Editing a nanobody against a Spo0A C-terminal domain protein

The target is a sporulation initiation factor Spo0A C-terminal domain-containing protein from unclassified Anaerotruncus: MTTVESQIYEFLRKGGKEFKALSCAIMVMERLLFEEKKSIYDIQVTKDIYPEVVKLMGGGPASVTRNIARAARKCWKSQEAQIREKVIGEPCEDMHAPRDLILYLAVYAHFGIPYYEAIRKFPGDFG

The starting nanobody, numbered sequentially along its chain: QVQLQESGGGLVQAGGSLRLSCAASGRTNIIYAMGWFRQAPGKEREFVAAIKILVSKTYDADSVKGRFAISRDNAKNTVYLQMNSLKPEDTAVYYCAAQGPIGYPGKLSSYDYWGQGTQVTVSS

Modelled complex:
């Protein structure tokens, strides 16, 4: 287990309630992709993820959606987490939606390597 | 709420083996990883081994690599610790632990749920 991986998880765990929502979303995404074997192209966060986060944490759909969006933006911008370098593994465009970060972190959590490295190395694990 | 129940501890001669079990119950759908920690008298609780519940990824402390193996039974929300080539310094209370949402499997502060512990005593 690397120091980089520890720093990313510590950042997520210390961020408060909005980061708990993001962490639950990441866990649900990992389950959908790698336990249920769903294609990344078939997963919609509002239909497949956020309702499960509501079940795990309580609250309402609007609150979960807003908290995840805020946490994802903070995570994307964080110099300490260095998401672009450590989690994604290639230069990338601005994040348009929380879905992308949830996907990147779920794949990173599953394989322990950057997203683009994982899809090249294990293409059979993605739909 | 998650409850954890350990079993399988006991007294064994050095060089022997034991298998610990930990069954999770309650809201087990939130469990990301389960693992084992141990605490010898007068020492701090230390990491032994962990496994992610949804995938076959394991983590071992250096002091037990090659001797202990963690595994899981996905159907029963149970993890096992196979302990081989036991040494007197492995004598400790062994605690099962589980993480809720994502975390670092080797870090004690990442674990939200704890069992009551089971004693393992290795005689010389």
């Amino acid at each position: 287990m690397t120091t980089v991986e520890s720093q990313i998880y510590e950042f997520l765990r210390k961020g408060g309630k909005e980061f708990k929502a993001l962490s639950c979303a990441i866990m649900v995404m990992e389950r959908l992709l790698f336990e249920e074997k769903k294609s990344i192209y078939d997963i919609q966060v509002t239909k497949d993820i956020y309702p499960e986060v509501v079940k795990l944490m309580g609250g309402g759909p609007a609150s979960v959606t807003r908290n995840i969006a805020r946490a994802a933006r903070k995570c994307w911008k964080s110099q300490e987490a260095q998401i672009r370098e450590k989690v994604i593994g290639e230069p990338c465009e601005d994040m348009h939606a929380p879905r992308d970060l949830i996907l990147y972190l779920a794949v990173y959590a599953h394989f322990g390597i950057p997203y683009y490295e994982a899809i090249r190395k294990f293409p059979g694990d993605f739909g | 709420q998650v409850q954890l129940q350990e079993s399988g501890g006991g007294l064994v001669q050095a060089g022997g083996s034991l298998r610990l079990s930990c069954a999770a119950s309650g809201r087990t759908n939130i469990i990301y990883a389960m693992g084992w920690f141990r605490q010898a008298p007068g020492k701090e609780r230390e990491f032994v081994a962990a496994i992610k519940i949804l995938v076959s990824k394991t983590y071992d402390a250096d002091s037990v690599k090659g001797r202990f193996a963690i595994s899981r039974d996905n159907a029963k929300n149970t993890v096992y610790l196979q302990m081989n080539s036991l040494k007197p310094e492995d004598t400790a209370v062994y605690y099962c632990a589980a993480q809720g949402p994502i975390g670092y499997p080797g870090k004690l502060s990442s674990y939200d749920y704890w069992g009551q512990g089971t004693q393992v005593t290795v005689s010389s």

Every structure here, and every gain, loss or lack of change, is a computational estimate rather than a measurement.

The first variant, p.Tyr111His in CDR3, is expected to hurt. Tyr111 only grazes the target's Arg13, yet with histidine the model cannot place the binder reliably. So faint a contact does not explain the loss, and the starting design remains the incumbent.

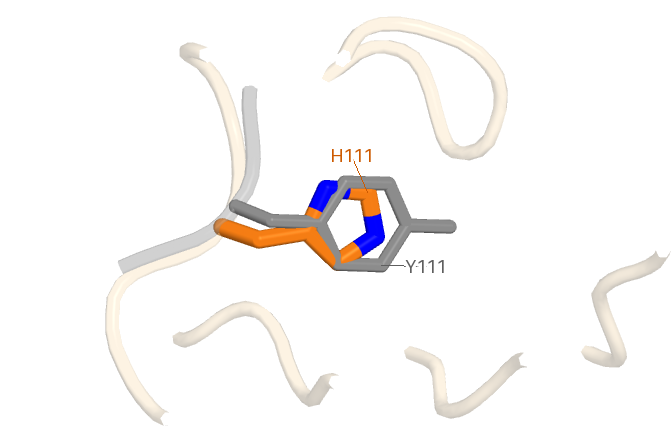
Close-up of p.Tyr111His, with no target residue near enough to draw; close-ups show old side chains in gray, new ones in orange and target residues in blue. In every panel, a dashed line is a polar contact in that particular model; the discussion ignores those that don't recur across predictions.

Pairing p.Tyr32Trp in CDR1 with p.Gly103Leu in CDR3 is expected to hurt badly. Tyr32 rests against the target's Met27 and hydrogen-bonds to its Glu30, while Gly103 skims the target's Tyr9 and Arg13. The variant has no dependable pose. Losing the tyrosine hydroxyl or adding bulk at either position could be responsible.

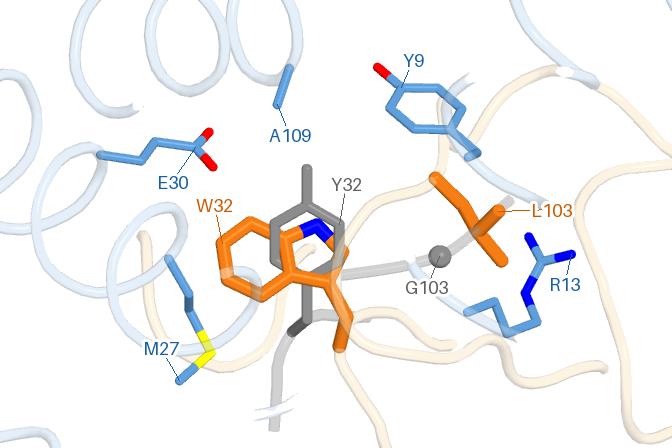
p.Tyr32Trp and p.Gly103Leu with target Tyr9, Arg13, Met27 and Glu30.

In CDR2, p.Leu54Met is expected to help. Both side chains lie against the target's Arg31, and the binder's Pro101 gains contact with the target's Met27. Unbranched, flexible methionine may follow the arginine's hydrocarbon stem more easily. This variant becomes the incumbent.

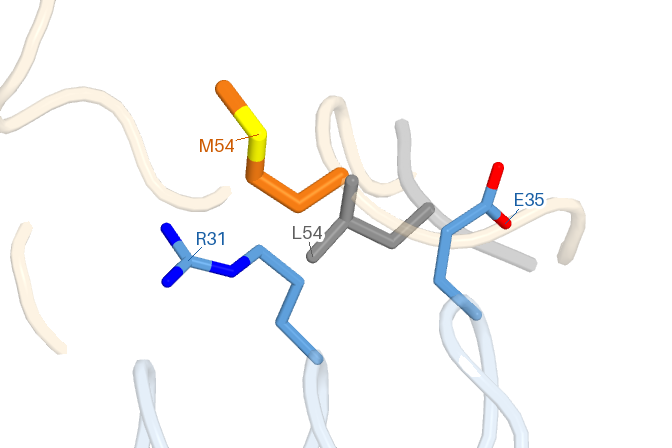
p.Leu54Met with target Arg31 and Glu35.

Together, p.Ile31Leu in CDR1 and p.Tyr104Ala in CDR3 are expected to help. Position 31 brushes the target's Met27 either way. Ala104 keeps the tyrosine's contacts with the target's Met1 and Tyr9, but gives up Glu5 and a hydrogen bond to the Met1 backbone. Elsewhere, the binder's Ser56 and Ser109 gain backbone hydrogen bonds to the target's Glu35 and Arg13, respectively. The ring at 104 seems dispensable, though neither edit can be credited alone. Both are kept.

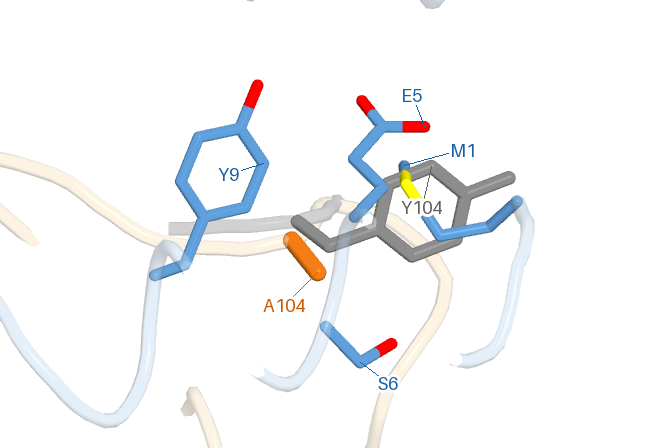
p.Tyr104Ala with target Met1, Glu5, Ser6 and Tyr9.

The CDR3 pair p.Ile102Leu and p.Gly103Asp is expected to hurt. Leu102 keeps the target's Tyr9 but trades Leu12 and Ser23 for Ile26. Asp103 meets the target's Tyr9 and forms a salt bridge with its Arg13, while the binder's Ser109 loses its bond to that arginine. The new charge pair apparently cannot offset the other changes, so the incumbent stays.

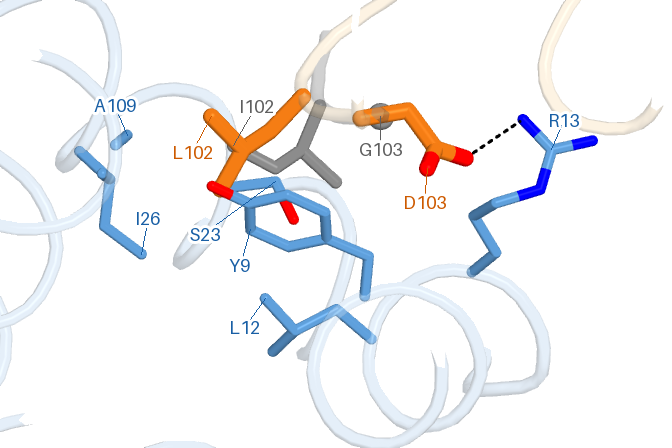
p.Ile102Leu and p.Gly103Asp with target Tyr9, Leu12, Arg13, Ser23 and Ile26.

Combining p.Gly103Leu with p.Ser110Lys, both in CDR3, is expected to hurt considerably. Leu103 reaches the target's Leu12, Ile26 and Ala109, and Lys110 bonds to its Tyr9 and Glu10. However, binder positions 109 and 110 both lose their backbone hydrogen bonds to the target's Arg13. The loop appears to have shifted, so attractive new contacts may come at the cost of a better arrangement.

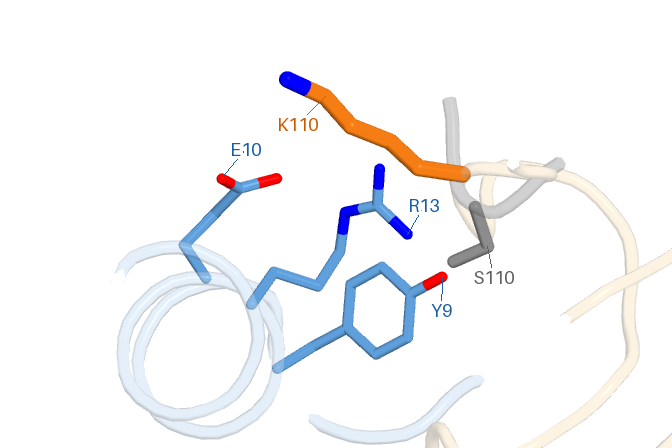
p.Ser110Lys with target Tyr9, Glu10 and Arg13.

A variant carrying p.Asn29Ser in CDR1, with p.Pro101Ala and p.Ser109Glu in CDR3, is expected to help. Ser29 stays against the target's Leu56 and adds a hydrogen bond to its backbone. Ala101 exchanges proline's contacts with the target's Lys20, Ser23 and Cys24 for a backbone hydrogen bond to Arg13. Glu109 loses serine's bond to that arginine and only grazes it. The binder's Met54 also spreads onto the target's Met27 and Leu56. Smaller residues may let the loops settle closer, but the contributions cannot be separated. All three edits enter the incumbent.

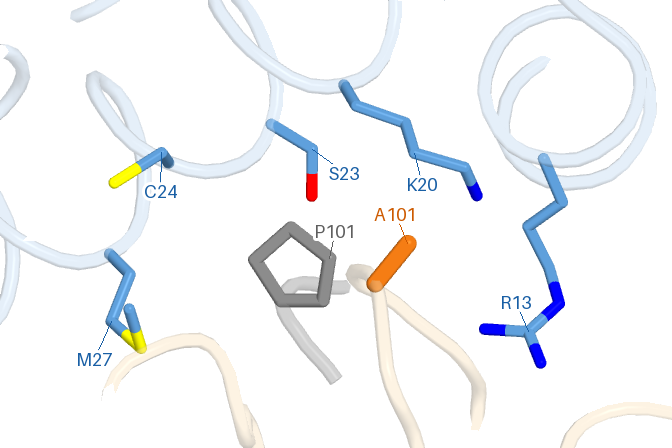
p.Pro101Ala with target Arg13, Lys20, Ser23, Cys24 and Met27.

With p.Tyr111Lys, the edit is expected to hurt a great deal. The tyrosine's faint touch on the target's Arg13 gives way to no lasting contact, and the binder's Ile30, Tyr32 and Met54 each lose some packing. Since histidine also fares poorly here, Tyr111 may support the shape of CDR3.

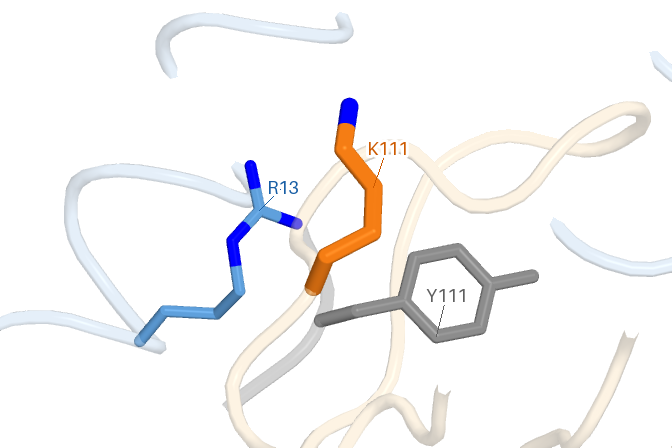
p.Tyr111Lys with target Arg13.

Next, p.Ile102Tyr is expected to hurt sharply. Ile102 sits among the target's Tyr9, Leu12 and Ile26, with backbone hydrogen bonds to Arg13 and Ser23. Tyrosine reaches the target's Met27 and Ala109 but loses Leu12 and those bonds, while the binder's Tyr32 lets go of the target's Glu30. The ring is probably too large to fit without displacing its neighbors.

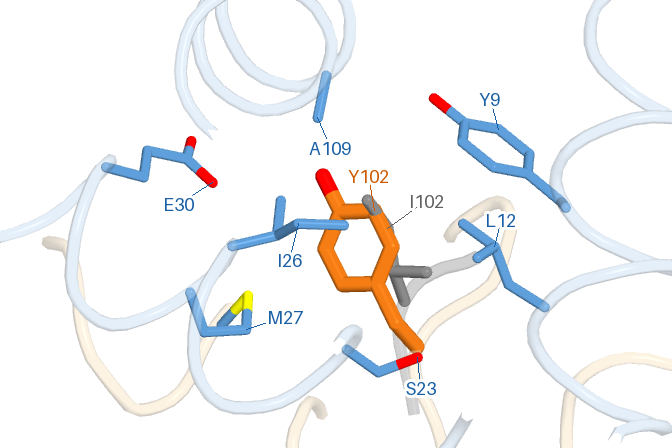
p.Ile102Tyr with target Tyr9, Leu12, Ser23, Ile26, Met27 and Ala109.

On its own, p.Ile102Leu is expected to hurt substantially. Leucine preserves the backbone bonds and the contacts with the target's Tyr9 and Ile26, but again misses Leu12. The binder's Ser29 and Ile30 also lose packing. Leucine is the same size as isoleucine but branches one carbon farther from the backbone, which suggests that shape matters in this hydrophobic patch.

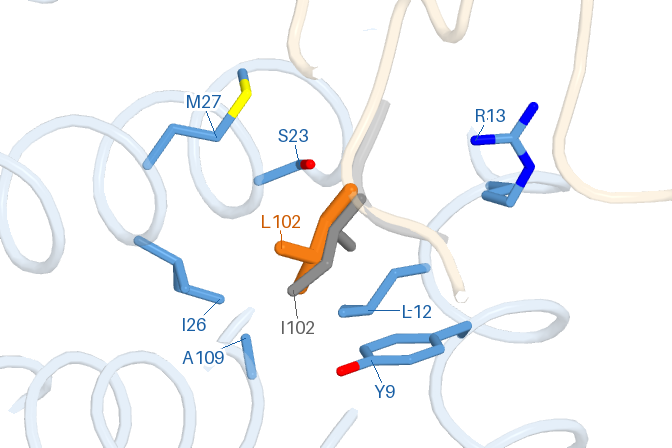
p.Ile102Leu with target Tyr9, Leu12, Arg13, Ser23 and Ile26.

Back in CDR2, p.Val55Lys is expected to hurt severely. Val55 lies against the target's Glu30, which might seem a good partner for lysine, yet the variant has no reliable placement. A long, charged side chain may not fit where compact valine does.

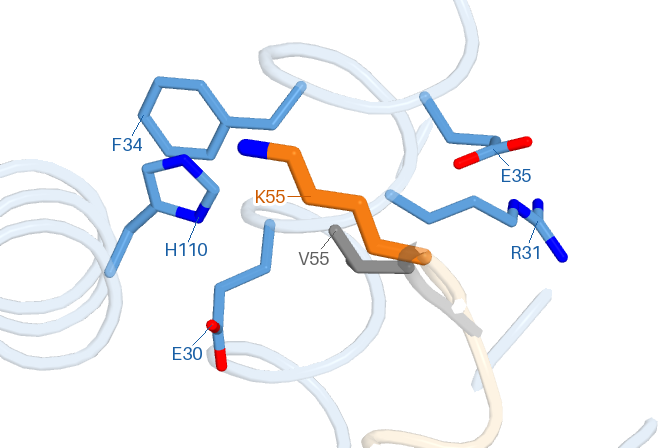
p.Val55Lys laid onto the incumbent's pose, with target Glu30, Arg31, Phe34, Glu35 and His110.

At the same position, p.Val55Phe is also expected to hurt severely. Valine's contact with the target's Glu30 again gives way to an uncertain pose. Phenylalanine is uncharged, so size is the likelier problem shared with lysine.

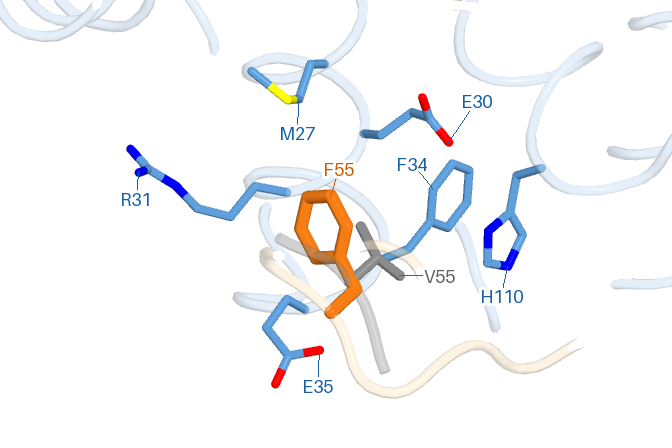
p.Val55Phe laid onto the incumbent's pose, with target Met27, Glu30, Arg31, Phe34, Glu35 and His110.

The CDR3 edit p.Lys107Tyr is expected to make little difference. Lysine hardly reaches the target's Met1, whereas tyrosine lies against Met1 and Ser6. The binder's Ala104 gains packing too, but its Ile102 loses the target's Leu12. These changes may cancel out, and the incumbent keeps Lys107.

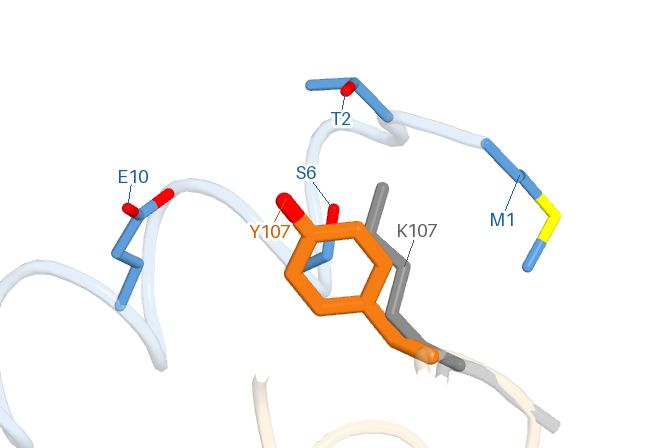
p.Lys107Tyr with target Met1, Thr2, Ser6 and Glu10.

Joining p.Val55Phe with p.Gly103Asn and p.Ser110Gly is expected to hurt heavily. In the incumbent, Val55 meets the target's Glu30, Gly103 skims its Tyr9 and Arg13, and the Ser110 backbone bonds to that arginine. The variant cannot be placed with confidence. Phe55 alone has that effect, so this says little about the other two edits.

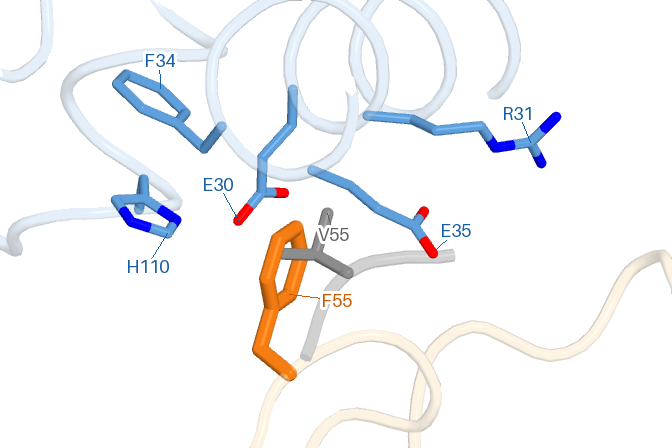
p.Val55Phe with target Glu30, Arg31, Phe34, Glu35 and His110.

By itself, p.Gly103Tyr is expected to hurt greatly. Where glycine makes only glancing contact, the ring lies against the target's Ser6, Tyr9 and Glu10. However, the binder's Ala101 and Ile102 lose their backbone hydrogen bonds to the target's Arg13. Glycine may permit a turn or close approach that a side chain disrupts, consistent with the losses in every variant that replaces it.

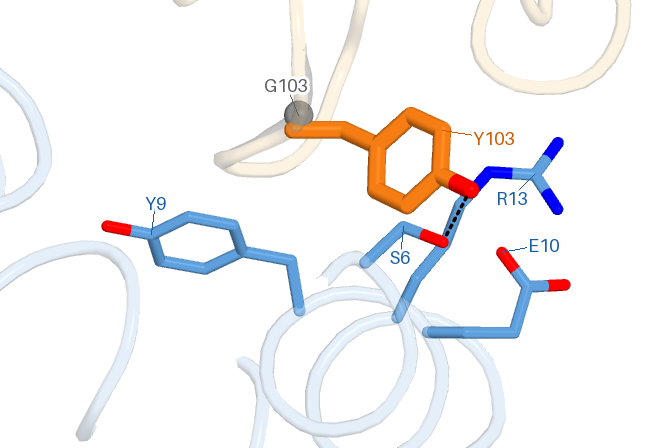
p.Gly103Tyr with target Ser6, Tyr9, Glu10 and Arg13.

The edit p.Ile102Val is expected to help. Valine retains the target's Tyr9, Leu12 and Ile26 and the backbone bond to Ser23, and adds packing against Ser23 and Met27. The binder's Ala101 also reaches the target's Leu12, although positions 101 and 102 lose their bonds to Arg13. Unlike leucine or tyrosine, valine shares isoleucine's branch next to the backbone, and being shorter it may seat more snugly. It becomes the incumbent.

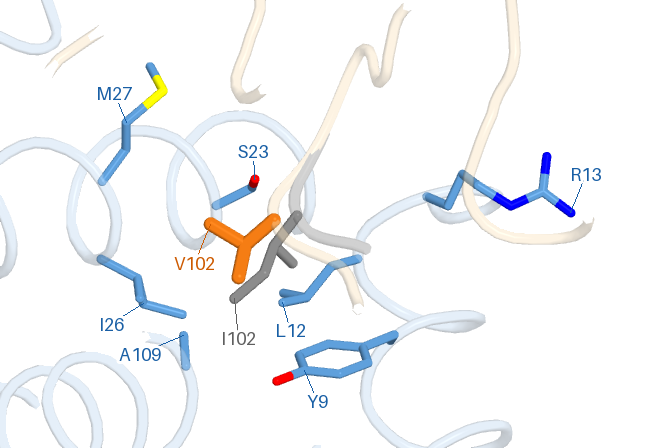
p.Ile102Val with target Tyr9, Leu12, Arg13, Ser23, Ile26 and Met27.

That incumbent is the best design overall, predicted to be far better than the start, with a confidently modelled interface. It carries p.Asn29Ser, p.Ile31Leu, p.Leu54Met, p.Pro101Ala, p.Ile102Val, p.Tyr104Ala and p.Ser109Glu.

Its sequence is: QVQLQESGGGLVQAGGSLRLSCAASGRTSILYAMGWFRQAPGKEREFVAAIKIMVSKTYDADSVKGRFAISRDNAKNTVYLQMNSLKPEDTAVYYCAAQGAVGAPGKLESYDYWGQGTQVTVSS

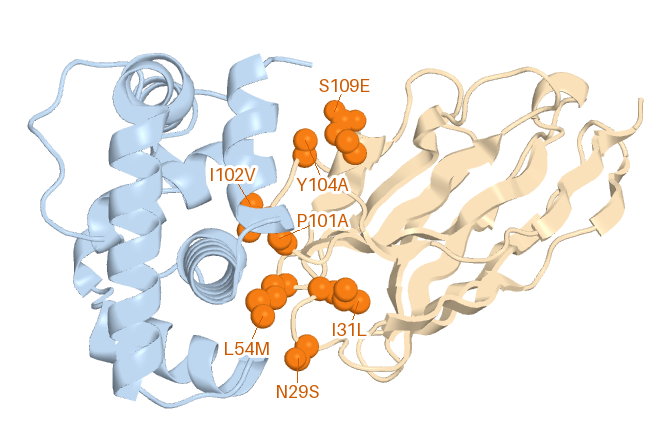
The final complex, with the target in pale blue, the binder in pale orange and side chains that differ from the start as orange spheres.

For this helical target, the predictions favor a compact hydrophobic side chain, branched next to the backbone, at binder position 102. Valine does best there among the target's Tyr9, Leu12, Ser23, Ile26 and Met27. Around it they favor keeping Gly103, and they accommodate alanines at 101 and 104. The target's Arg13 is held by the binder's Glu109 backbone and a salt bridge from Asp112.

In the other loops, the predictions favor flexible Met54 across the target's Met27, Arg31 and Leu56, and small Val55 against its Glu30. That glutamate also takes a hydrogen bond from the binder's Tyr32 and a salt bridge from Lys52. The binder's Ser29 and Ser56 add hydrogen bonds to the target's Leu56 backbone and Glu35, respectively, though their individual value is untested.

The predictions argue against larger residues at binder position 55, leucine or tyrosine at 102, a side chain at 103, and histidine or lysine in place of Tyr111. Extra bulk or a new salt bridge is not expected to pay if it disturbs the fit of the loops.